A phenylalanine sits on a loop of our target, a cyclase/dehydrase from Alphaproteobacteria, offering an aromatic ring in a site rich in arginines. Facing it is a 68-residue minibinder with an opening loop and two helices. All structures and outcomes here are computed, not measured, and may be mistaken.

Target sequence: MFRYAVHRPLPFAVEDVFDLVADVERYPEFVPGWISARVVARSENAYGTDQTVRMRFLRQNFRTLTTLMPYEAIDVTASQPPFRRLTILWRFRRQENGSFVSLEFLCEMRSRTLQALLNRFGPEDVEAMISAFEHRAREILPRRA

Starting binder: QKFRKLTKEEKKELMKIAKKGIKKASKKVKKALESGKSDGSGSITEEEIQDFKDAMKLLKFVEKEEKQ

## Mutant 1: K24R

What happens with K24R, in the binder's first helix, where Lys24 lies near the like charge of target Arg112? The mutant comes out ahead in the prediction, and the edit is kept. Arg24 rests against target Arg112 and hydrogen-bonds to Thr113. Its flat, donor-rich guanidinium group probably gains enough from these contacts to outweigh the repulsion.

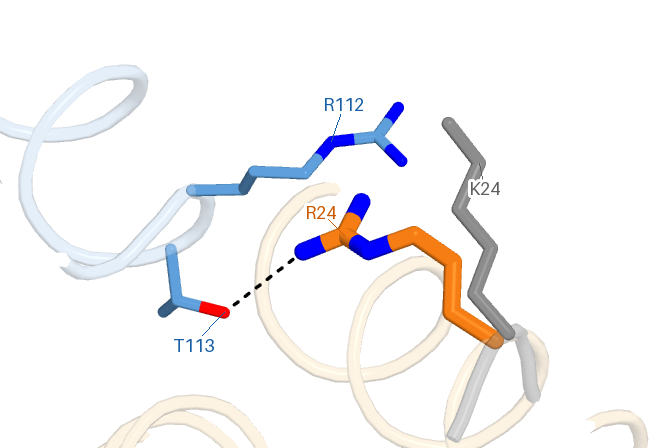
K24R beside target Arg112 and Thr113, with the old side chain gray, the new one orange and target residues blue. Dashes in these pictures mark polar contacts in a single prediction; the discussion ignores those that don't recur across predictions.

## Mutant 2: E13R, G21R

How do E13R and G21R fare, given that binder Glu13 forms a salt bridge with target Arg120 and Gly21 grazes target Thr113? Predicted affinity is lower than for the best design so far. Both new arginines face positive charges, and Arg21 settles against target Arg112 and Thr113 while binder Arg24 loses its hold there. Either the broken bridge or this apparent competition could be responsible.

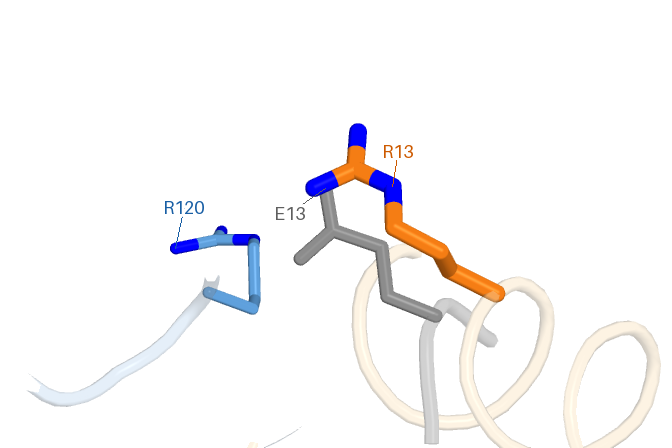
E13R beside target Arg120.

## Mutant 3: L6K, R24Q

Binder Leu6 leans on target Phe57, and Arg24 on target Arg112 and Thr113, so what follows from L6K and R24Q? The calculation strongly disfavors the pair. Lys6 finds no lasting partner, Gln24 only brushes Arg112, and the binder shifts, losing the salt bridge from its Arg4 to target Glu124. Lost packing at either edited position may contribute.

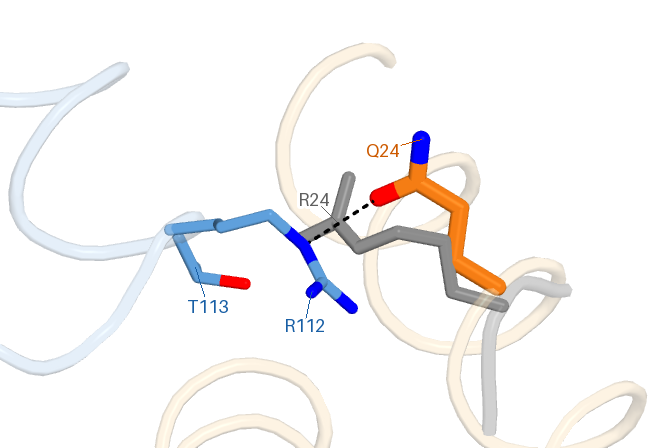
R24Q with target Arg112 and Thr113.

## Mutant 4: Q1F, R24D

What about Q1F, where Gln1 skims the target loop from Phe30 to Gly33, together with R24D, where Arg24 meets target Arg112 and Thr113? This mutant comes out far behind in the prediction. Phe1 lies against target Pro32, but Asp24 makes no stable contact despite its complementary charge. Reach may matter more than charge at position 24, though Q1F could share the blame.

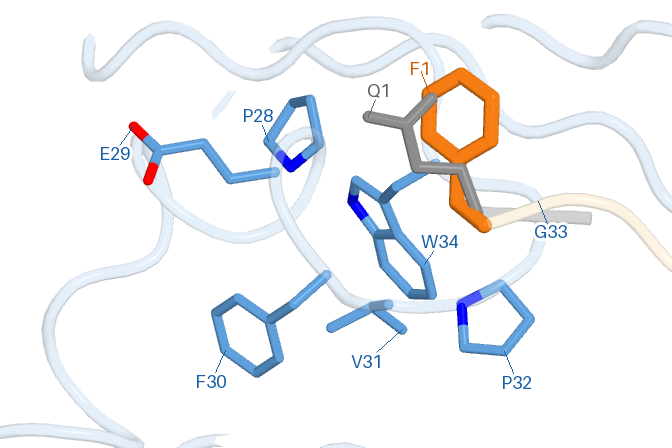
Q1F along the target stretch from Pro28 to Trp34.

## Mutant 5: E10W

Binder Glu10 touches target Phe121, pairs with Arg120 and lies near the like charge of Glu124. What does E10W do? Predicted affinity is much lower. Trp10 still touches Phe121, but the salt bridge is gone and binder Phe3 leaves target Arg56. Perhaps the bulky indole unsettles the binder's opening loop.

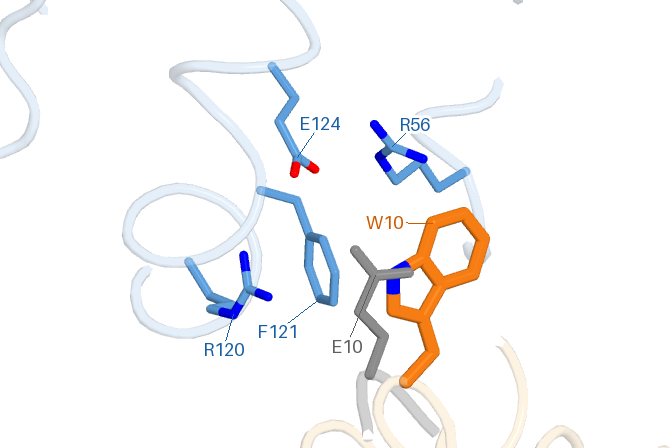
E10W among target Arg56, Arg120, Phe121 and Glu124.

## Mutant 6: Q1N

Does Q1N matter, when Gln1 has only glancing contact with target Phe30 through Gly33? The prediction is about level, so the edit is set aside. Asn1 hydrogen-bonds to the backbone of target Pro28, Glu29 and Gly33 and nestles against Phe30 and Val31. These added contacts leave the flat result unexplained.

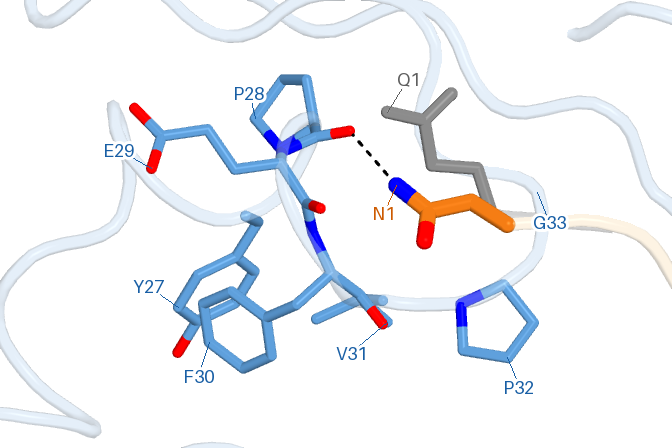
Q1N beside target Tyr27 through Gly33.

## Mutant 7: Q1V, F3Y, D51Y

Binder Gln1 skims that same loop, Phe3 rests on target Pro32 and Arg56, and Asp51 hydrogen-bonds to target Ser111 and Thr113. What would you expect from Q1V, F3Y and D51Y? They are heavily disfavored by the calculation, which cannot place the binder reliably. Losing aspartate's compact hydrogen bonding is a plausible cause, but no edit is tested alone.

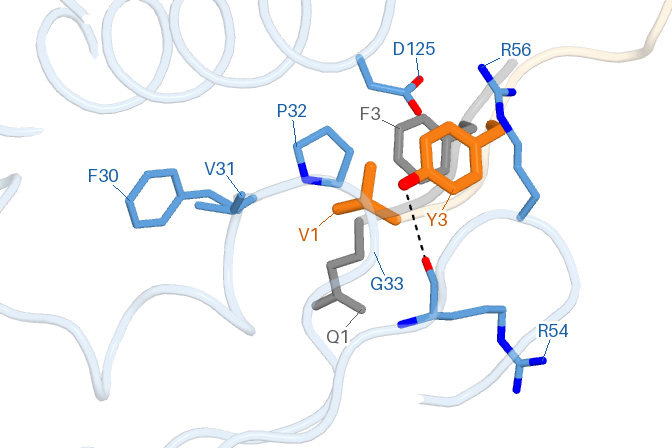
F3Y and Q1V with target Phe30 through Gly33, Arg54, Arg56 and Asp125.

## Mutant 8: E10P, L14M, F61L

Where do E10P, L14M and F61L lead, when Glu10 contacts target Arg120 and Phe121, Leu14 target Phe57 and Phe121, and Phe61 target Phe57? Predicted affinity hardly moves, and the best design so far stands. The new residues keep those ring contacts, and Met14 adds target Arg56. The binder shifts: its Arg4 loses the bridge to target Glu124, while its Thr7 engages target Arg120, Phe121 and Glu124, possibly in compensation.

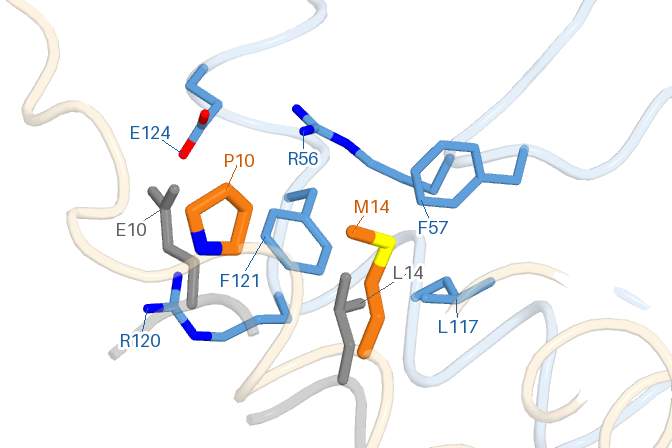
L14M and E10P with target Arg56, Phe57, Leu117, Arg120, Phe121 and Glu124.

## Mutant 9: Q1N, D54N

Binder Gln1 lightly meets the target's Pro32 loop, while Asp54 hydrogen-bonds to target Ser111 and touches Thr113 and Leu114. What if Q1N is joined by D54N? The calculation favors this mutant, and both edits carry forward. Asn1 bonds to the backbone of target Val31, Asn54 retains Ser111 and Leu114, and binder Lys57 reaches target Phe57. Since Q1N alone changes little, D54N seems to matter, by itself or with Asn1; a neutral amide may be easier to bury beside leucine.

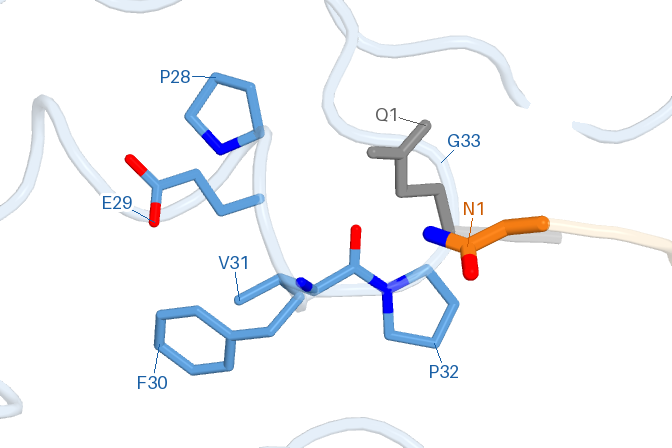
Q1N next to target Pro28 through Gly33.

## Mutant 10: L6F, L14V, A25F

Binder Leu6 and Leu14 now both rest on target Phe121, and binder Ala25 has no regular partner. How do L6F, L14V and A25F compare? Predicted affinity is higher, making this the best design so far. Phe6 spans target Arg56 and Phe121, Val14 meets target Leu117 and Phe121, and Phe25 stays unengaged. Binder Phe3 also gains target Pro32 and Asp125. A closer nonpolar fit seems likely, though the credit cannot be divided.

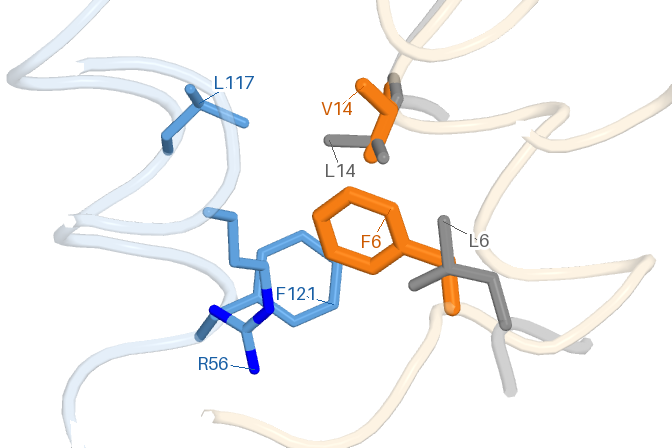
L14V and L6F with target Arg56, Leu117 and Phe121.

## Mutant 11: R4Q, L58P, F61S

What becomes of R4Q, L58P and F61S, where Arg4 pairs with target Glu124, binder Leu58 covers target Phe57 and Leu117, and Phe61 covers target Arg56 and Phe57? The mutant falls far behind in the prediction, with no dependable binding arrangement. Proline may distort the second helix, and serine and glutamine may forfeit packing and charge pairing; any of these could contribute.

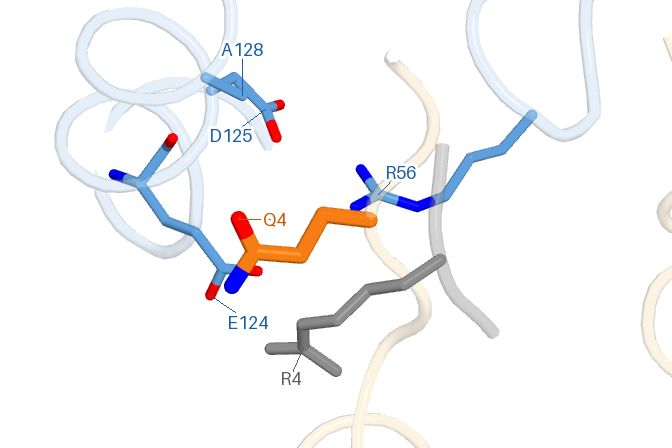
R4Q, laid onto the earlier design's pose, with target Arg56, Glu124, Asp125 and Ala128.

## Mutant 12: K2N, A32V

And K2N with A32V, when Lys2 just grazes target Pro32 and Gly33 and binder Ala32 has no settled contact? The calculation shows no real preference, and neither edit is kept. Asn2 grazes the same residues and Val32 finds no partner, which probably explains the tie.

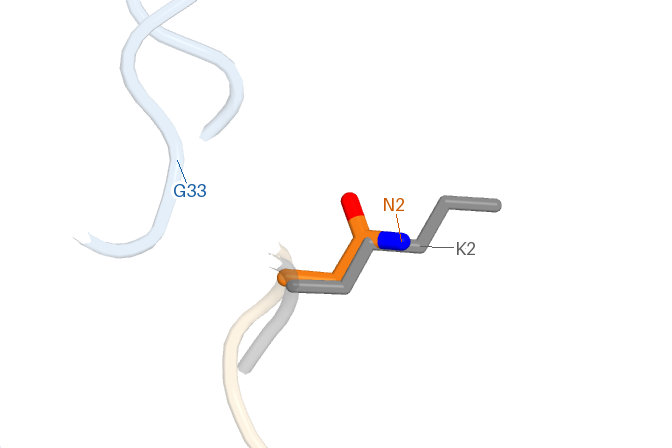
K2N near target Gly33.

## Mutant 13: E10N, E13D

Binder Glu10 lies on target Phe121, and Glu13 bridges to target Arg120. What does shortening both, through E10N and E13D, bring? Predicted affinity is far lower. Yet Asp13 keeps the bridge, and Asn10 keeps Phe121 while hydrogen-bonding to Arg120, so local contacts do not explain it. The cost may lie in the binder's loop, where Asn1 and Arg4 lose backbone hydrogen bonds to target Gly33 and Arg56.

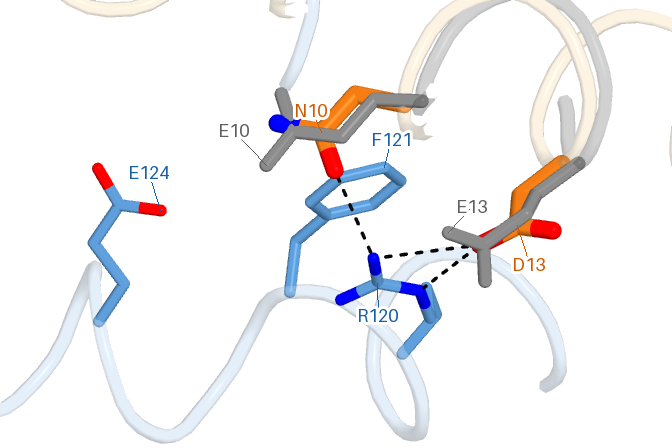
E10N and E13D facing target Arg120, Phe121 and Glu124.

## Mutant 14: S26A, F61Y, E63K

How about S26A, F61Y and E63K, where only Phe61 steadily touches the target, at Arg56 and Phe57? The mutant roughly ties in the prediction and is not adopted. Tyr61 holds the same partners, while Ala26 and Lys63 have none, suggesting that either ring serves at position 61.

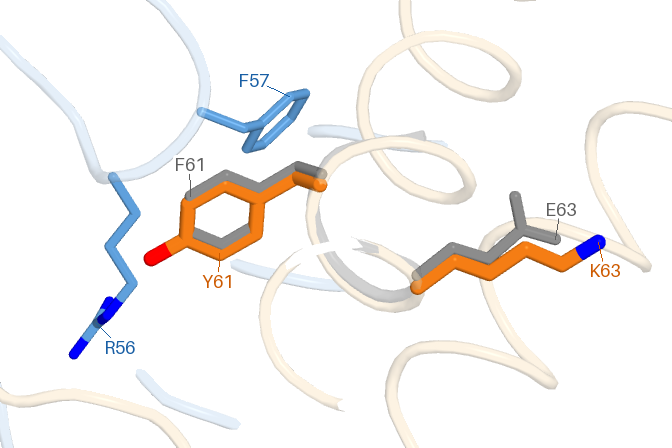
F61Y and E63K, with target Arg56 and Phe57.

## Mutant 15: E47D, M56I, F61Y

Binder Glu47 forms salt bridges with target Arg84 and Arg110, binder Met56 lacks a partner, and Phe61 meets target Arg56 and Phe57. What do E47D, M56I and F61Y change? Predicted affinity is about the same, so none is retained. Tyr61 preserves its contacts and Ile56 gains none, while Asp47 scarcely reaches its arginines. Those bridges may be worth little, as is common on wet surfaces.

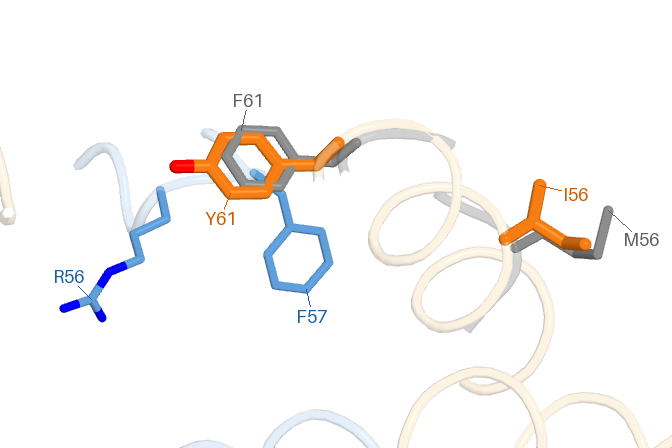
F61Y and M56I, with target Arg56 and Phe57.

## Mutant 16: K2N, K57A

With binder Lys2 brushing target Pro32 and Gly33, and Lys57 lying across the target's Phe57 and Leu58, what comes of K2N and K57A? The calculation is essentially indifferent, and the best design so far stays. Asn2 remains peripheral, and Ala57 keeps Phe57 but loses target Leu58, apparently a dispensable contact.

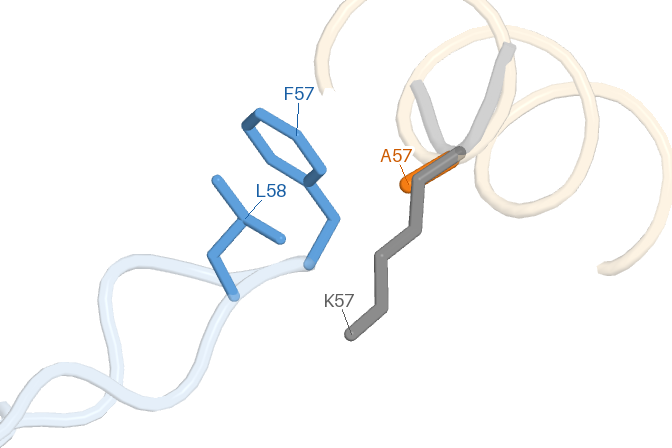
K57A beside target Phe57 and Leu58.

## What does this target want?

The overall best is mutant 10, which carries Q1N, L6F, L14V, K24R, A25F and D54N. It comes out far ahead of the start in the prediction, with a confidently modelled interface.

Final binder: NKFRKFTKEEKKEVMKIAKKGIKRFSKKVKKALESGKSDGSGSITEEEIQDFKNAMKLLKFVEKEEKQ

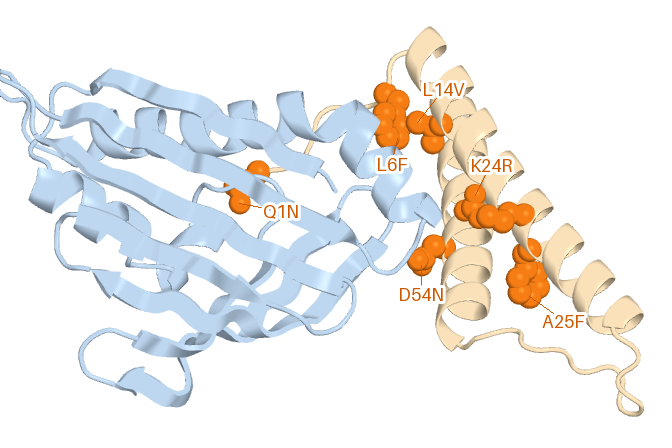
The final complex, with the target pale blue, the binder pale orange and side chains that differ from the start as orange spheres.

The predictions favor a nonpolar center: binder Phe6, Val14 and Ile17 along target Phe121, Leu117 and Ala116, and binder Leu58 with a large hydrophobic residue at 61 against target Phe57. In the binder's loop, Asn1 and Arg4 bond to the target backbone, and the Phe3 ring lies by target Pro32.

Around that center, they favor polar side chains of suitable reach. Target Ser111 through Leu114 are met by arginine at binder position 24, the clearest individual gain, along with aspartate at 51 and asparagine at 54. Glutamates at 10 and 13 face target Phe121 and Arg120.

The calculation argues against tryptophan at binder position 10. With less certainty, because the edits come in groups, it also discourages arginines at 13 and 21, shorter residues at 24, shortening 10 and 13 together, lysine at 6, tyrosine at 51 and proline at 58. Charge alone is a poor guide here, since the predictions welcome an arginine beside an arginine when it can also pack and hydrogen-bond.